Client: Which surface of the target does this nanobody cover?

Consultant: A helix of Faecalicoccus acylphosphatase, the loop after it and the neighbouring strands. All structures and outcomes here come from comparing computed models, not from measurement.

Client: The target sequence is: MHFFNHHSQNMKSTSSSSIRKQIRFTGIVQGVGFRFLVQQLANQYHISGWVQNQWDGSVIAQLQGEPDAINKLIEKLYEDHYIQIDEMKQETIPIQMETGFRVRY

The starting nanobody is: EVQLVESGGGLVQPGGSLTLSCAASGFTVSSNMMAWYRQAPGKKRELVAAITRSGFTKYMDSVKGRFTISRDNAKNSVYLQMNSLRAEDTAVYYCARFDRVTLNFGSWGQGTLVTVSS

Co-folded model of the target and the binder:
Amino acid sequence: MHFFNHHSQNMKSTSSSSIRKQIRFTGIVQGVGFRFLVQQLANQYHISGWVQNQWDGSVIAQLQGEPDAINKLIEKLYEDHYIQIDEMKQETIPIQMETGFRVRY
Amino acid sequence: EVQLVESGGGLVQPGGSLTLSCAASGFTVSSNMMAWYRQAPGKKRELVAAITRSGFTKYMDSVKGRFTISRDNAKNSVYLQMNSLRAEDTAVYYCARFDRVTLNFGSWGQGTLVTVSS
């Protein structure tokens, strides 16, 4: 296959779709650079949304982008030396008209 | 039909060793981040170890140097070698698969009990 072909590959619809996830991370996730790493990775992978520390020690993020990009971001969080994610509670939420990624306080 | 079956738990003395196994079917272990979690009575579930698709391994601090996560692609299995076991390692251990589509740990085994007692 030398040109774009929607129909002959088992692999690759070239269609892309964004999803939006809200994820609550628990574990060693505050005071370890978590929010800034999420922001850095989100910018790198073209993910929009925000991340915010919670009073109970957890972190909530809303991540909007391609599922594979969000998957890569999450895997990179697990690869960090200081971050320990004990639980992720997630849900799919509606897409929002939002650009960029910010840390919320 | 994703299935994860843990085995290898049991009663062991402090300082002892156990190997936990997680036999997987319905998916390829090397194509997913895989993890071991544990939950002790009255405690929150916690990550013990994870292996990412690229083969990077992660451990909680209290088990570093004592536990090793690995996978065997030919047997489609994930292992947790536990050495120098301590009373605080007593828990039900769960194998879990991170689903790349739903973006959560949505597939879990039924757990295997490890009891470390003198």

Numbering runs sequentially along each chain, not by an antibody scheme. What does histidine in place of the binder's Met33, in CDR1, do?

Consultant: It comes out far behind in the prediction. Met33 rests against the target's Tyr78, whereas the variant cannot be placed reliably. A flexible, nonpolar side chain may suit that aromatic neighbour better than a polar ring.

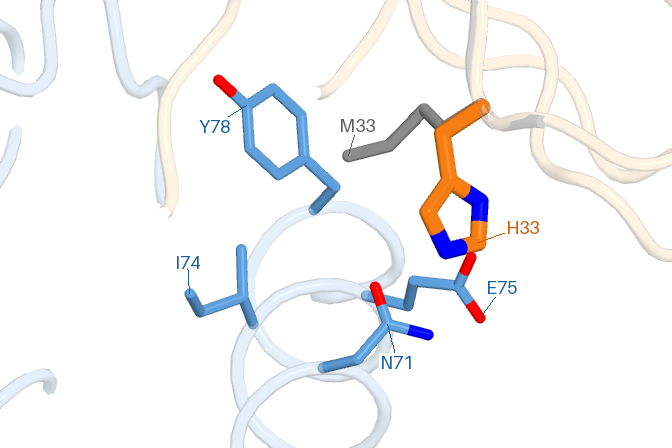
Histidine (orange) in place of Met33 (gray), overlaid on the earlier pose, with target residues including Tyr78 in blue. These views use one predicted model apiece and draw its polar contacts as dashes; the description keeps to bonds found in a majority of the models.

Client: What about arginine in place of Ser54 and asparagine in place of Lys58, in CDR2, with tyrosine in place of Asn104, in CDR3?

Consultant: Predicted binding is much weaker. Originally, Ser54 hydrogen-bonds to target Glu79, Lys58 to the target's loop backbone, and Asn104 touches target Gln90. The variant has no dependable pose, and no single mutation can be blamed.

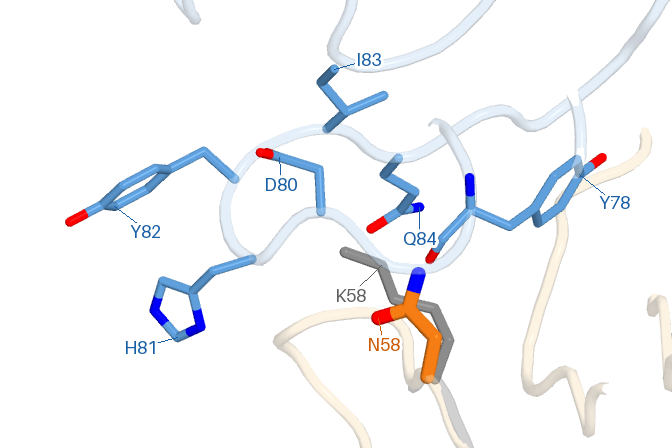
Asparagine in place of Lys58, overlaid on the earlier pose beside target Asp80, His81 and Ile83.

Client: And serine in place of Arg100, in CDR3?

Consultant: This step comes out far ahead and becomes the incumbent, the design that subsequent mutations build on. Arginine lies against target Asn71; serine hardly reaches it, while framework Leu47 gains contact with target Gln84. Shedding bulk or charge may let the binder settle better.

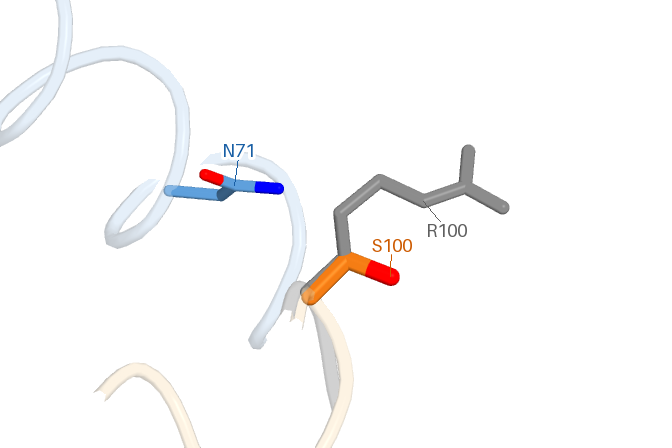
Serine in place of Arg100, beside target Asn71.

Client: Serine in place of Arg53, in CDR2?

Consultant: It is predicted to bind more tightly, and is kept. Salt bridges to target Asp68 and Glu75 give way to side-chain and backbone hydrogen bonds with Glu75, and binder Ser100 now meets target Asn71. Close approach seems to matter more here than charge pairing.

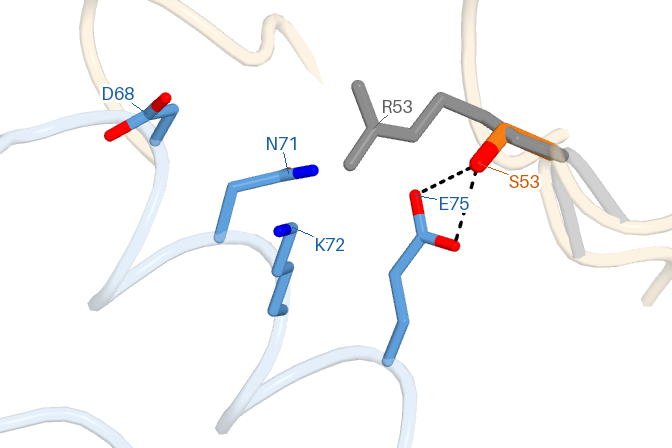
Serine in place of Arg53, with target Asp68 and Glu75.

Client: How does tryptophan in place of Phe105, in CDR3, fare?

Consultant: About level, so phenylalanine stays. Both rings touch target Tyr78. Tryptophan adds a hydrogen bond to it but loses target Met88, perhaps an even trade.

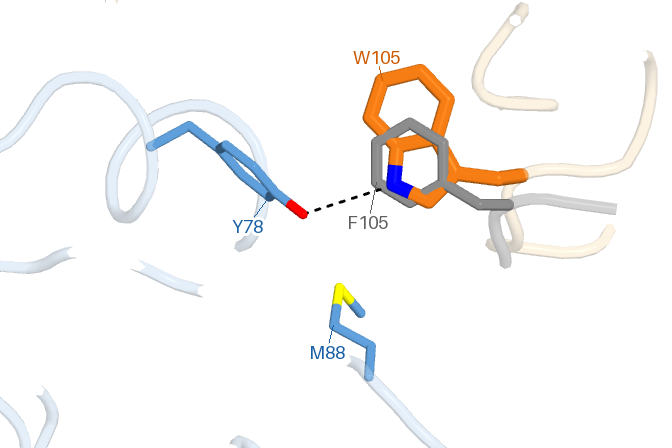
Tryptophan in place of Phe105, with target Tyr78 and Met88.

Client: Threonine in place of Ser100?

Consultant: That falls far behind the incumbent. Either residue touches target Asn71, but Leu47 loses target Gln84 and Lys58 loses its bond to target His81. The extra methyl group may shift the binder in this setting.

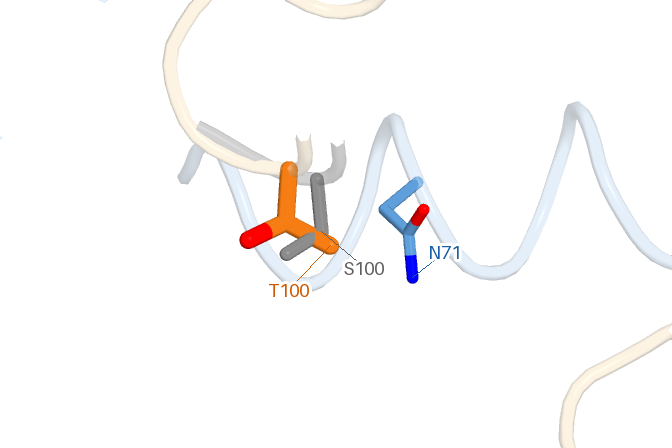
Threonine in place of Ser100, beside target Asn71.

Client: Methionine in place of Phe98, in CDR3?

Consultant: It is predicted to bind much more weakly. Phenylalanine spans target Ile74 and Met88, while methionine keeps only Ile74. Framework Tyr37 and Leu47 also lose hydrogen bonds to target Tyr78 and Asp86, suggesting that the ring helps position the wider interface.

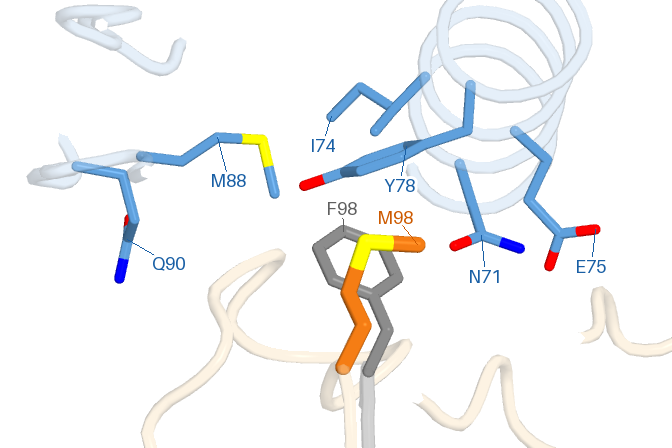
Methionine in place of Phe98, with target Ile74, Tyr78 and Met88.

Client: Suppose we combine arginine in place of Phe56, in CDR2, with leucine in place of Phe98 and serine in place of Val101, in CDR3?

Consultant: The combination lands far behind. Arginine keeps the contact with target Glu79, and position 101 only grazes the target either way. Leucine loses target Ile74 and Met88, and framework contacts slip. The missing ring at 98 is a plausible cause, though this step does not isolate it.

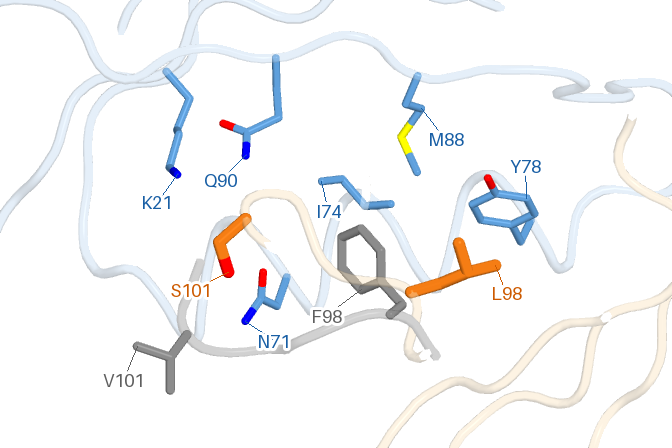
Leucine in place of Phe98 and serine in place of Val101, with target Lys21, Ile74, Tyr78 and Met88.

Client: And tyrosine in place of Phe98, threonine in place of Ser100 and methionine in place of Leu103, all in CDR3?

Consultant: Together they come out ahead, and all are carried forward. Tyr98 keeps target Ile74, gives up Met88 and hydrogen-bonds to Asn71, as does the backbone of Thr100. Met103 retains leucine's contacts with target Lys21, Pro67, Ile70 and Asn71, adding Ile19 and a backbone bond to Gln90. Binder Asn104 gains target Met88 as Phe105 loses it, and Thr102 loses its bond to target Lys21. Credit cannot be divided, but threonine's effect appears to depend on its neighbours.

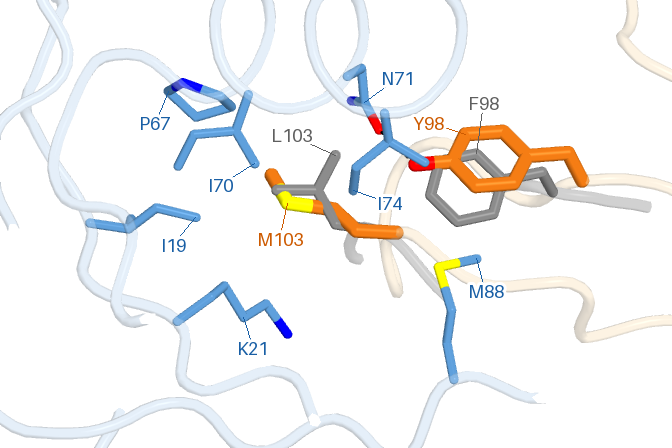
Methionine in place of Leu103 and tyrosine in place of Phe98, with target Ile19, Ile70, Asn71 and Ile74.

Client: Alanine in place of Lys58?

Consultant: The prediction hardly moves, and the incumbent stands. Lysine's hydrogen bonds to the backbone of target Asp80, His81 and Ile83 vanish, so they apparently add little, perhaps because water can replace them.

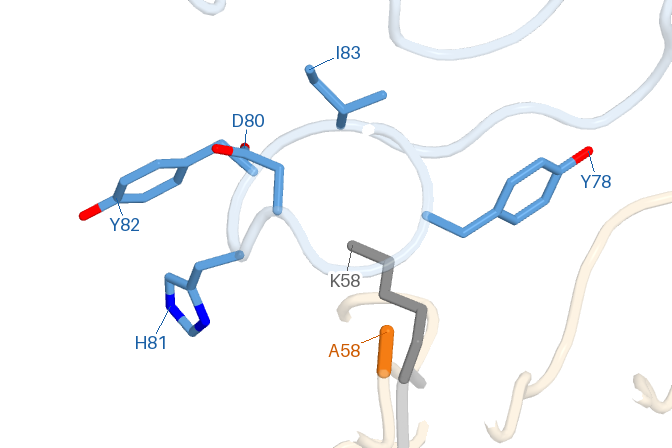
Alanine in place of Lys58, with target Asp80, His81 and Ile83.

Client: Tyrosine in place of Thr102, in CDR3?

Consultant: It is a tie, so threonine remains. Threonine only brushes target Lys21 and Gln90, while tyrosine leans on Gln90 and bonds to it through the backbone. The added contact brings no predicted benefit.

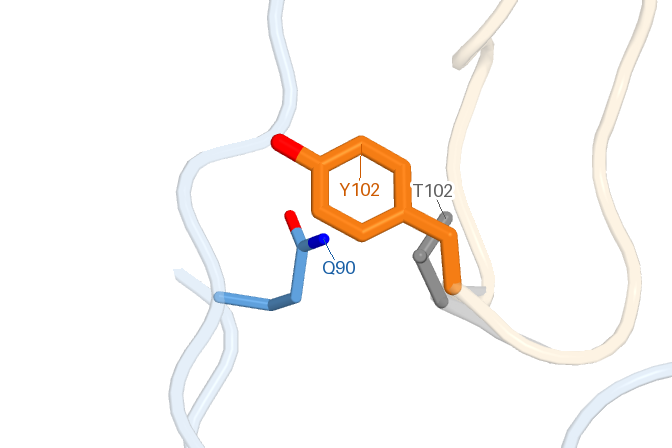
Tyrosine in place of Thr102, beside target Gln90.

Client: What of arginine in place of Phe56 by itself?

Consultant: Predicted binding is essentially unchanged, and it is not adopted. Both residues lie against target Glu79. Arginine adds a salt bridge, whose gain may be offset by stripping water from the charges.

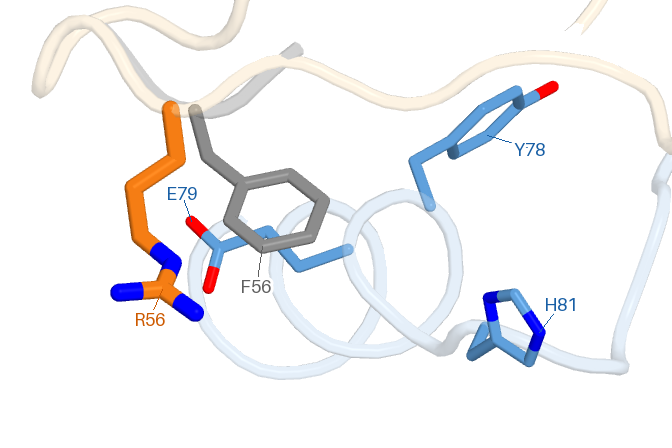
Arginine in place of Phe56, with target Tyr78, Glu79 and His81.

Client: Histidine in place of Lys58?

Consultant: It draws level, so lysine stays. Histidine bonds to the backbone of target Asp80 and Ile83 but not His81, and Tyr37 loses its bond to target Tyr78. As with alanine, the position looks tolerant.

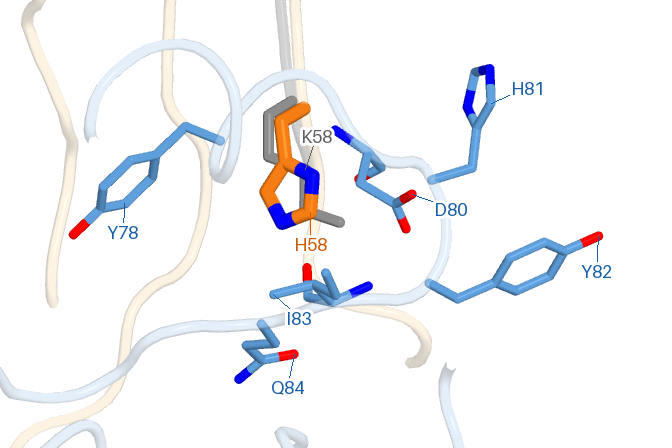
Histidine in place of Lys58, with target Asp80, His81 and Ile83.

Client: How about leucine in place of Ala50 and alanine in place of Thr52, in CDR2, with phenylalanine in place of Tyr98?

Consultant: This step is predicted to bind far more weakly. Leu50 presses on target Tyr78, which alanine scarcely reaches, while Tyr37 and Leu47 lose their hold on that ring. Ala52 loses target Glu75 and the hydrogen bond to Glu79, and Phe98 loses Asn71. Crowding, the missing hydroxyls or both could be responsible.

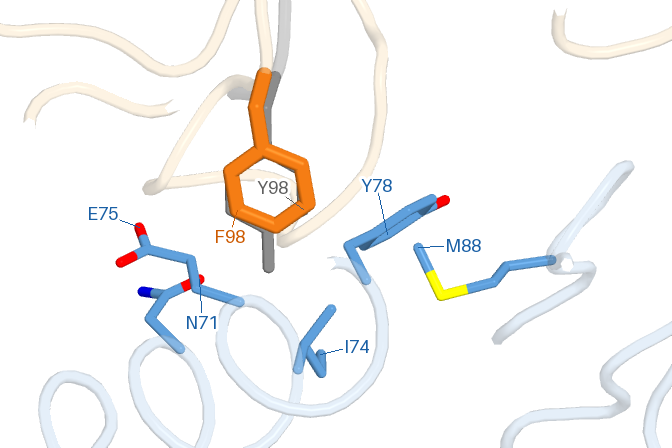
Phenylalanine in place of Tyr98, with target Asn71 and Ile74.

Client: Glycine in place of Ser54?

Consultant: It comes out neither ahead nor behind, and serine is retained. The hydrogen bond to target Glu79 disappears, possibly at little cost because binder Thr52 also bonds there.

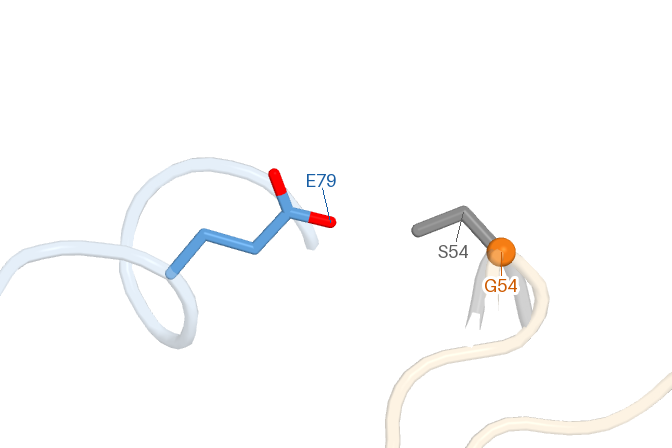
Glycine in place of Ser54, beside target Glu79.

Client: Tyrosine in place of Asn104, on its own?

Consultant: It roughly matches the incumbent without replacing it. Tyrosine still touches target Met88 and Gln90 but drops the bond to Met88's backbone. Phe105 regains Met88, which may compensate.

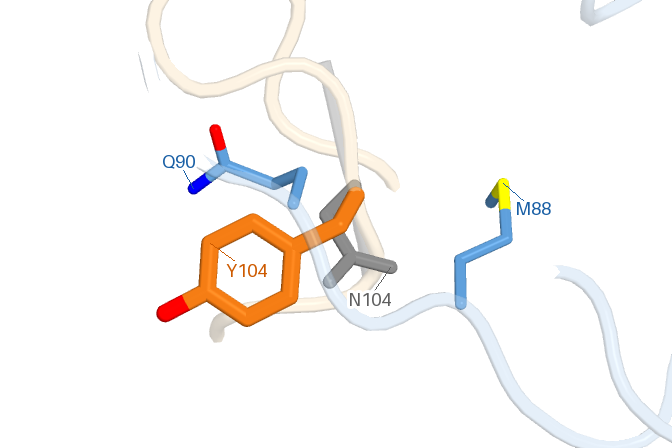
Tyrosine in place of Asn104, with target Met88 and Gln90.

Client: And arginine in place of Ser54 alone?

Consultant: The prediction shows no real change, so serine stays. The hydrogen bond to target Glu79 becomes a salt bridge, but arginine also approaches the target's positive Lys76. Attraction and repulsion may cancel.

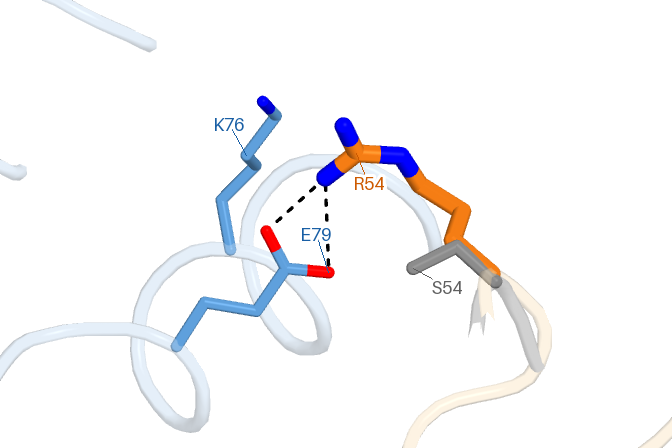
Arginine in place of Ser54, with target Lys76 and Glu79.

Client: Phenylalanine in place of Met103?

Consultant: The two come out even, and methionine is kept. The ring covers the same largely nonpolar patch, while the backbone bond to target Gln90 passes to binder Thr102. Either large hydrophobic side chain seems to fit.

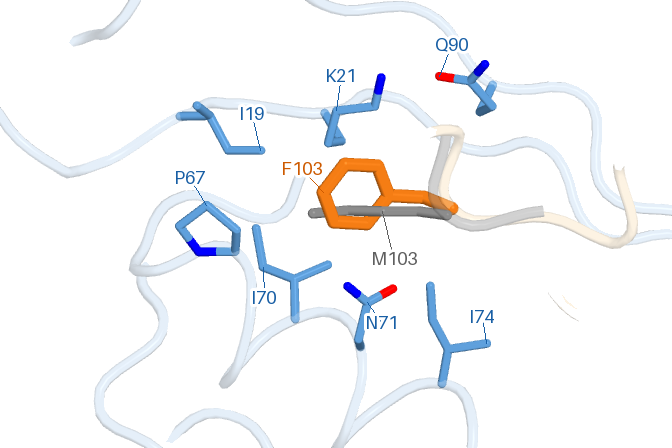
Phenylalanine in place of Met103, with target Ile19, Lys21, Pro67 and Ile70.

Client: Which design is best overall?

Consultant: The one with Ser53, Tyr98, Thr100 and Met103. It is predicted to bind much more tightly than the start, with a confidently modelled interface: EVQLVESGGGLVQPGGSLTLSCAASGFTVSSNMMAWYRQAPGKKRELVAAITSSGFTKYMDSVKGRFTISRDNAKNSVYLQMNSLRAEDTAVYYCARYDTVTMNFGSWGQGTLVTVSS

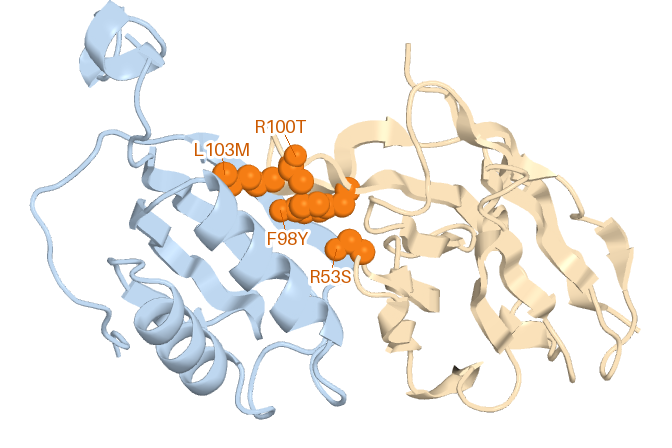
The final complex, with the target pale blue, the binder pale orange and side chains that differ from the start as orange spheres.

Client: So what does this target want from a binder?

Consultant: The predictions favor an aromatic ring at binder position 98 against target Ile74, and a large hydrophobic residue at 103 over target Pro67 and Ile70. Tyr98, Thr100 and Met103 do well as a set around target Asn71. In CDR2, they favor a small polar residue at 53 facing target Glu75, and possibly the hydroxyl of Thr52 at Glu79. Target Tyr78 is best left surrounded by Met33, Tyr37, Leu47 and an aromatic residue at 105.

Binder positions 54, 56, 58, 102 and 104 tolerate the single mutations tried, and extra salt bridges to target Glu79 earn nothing. The predictions argue against arginine at 53 or 100, histidine at 33, removing the ring at 98, and threonine at 100 without its accompanying mutations. Bulk at 50 is suspect too, though it appears only in combination.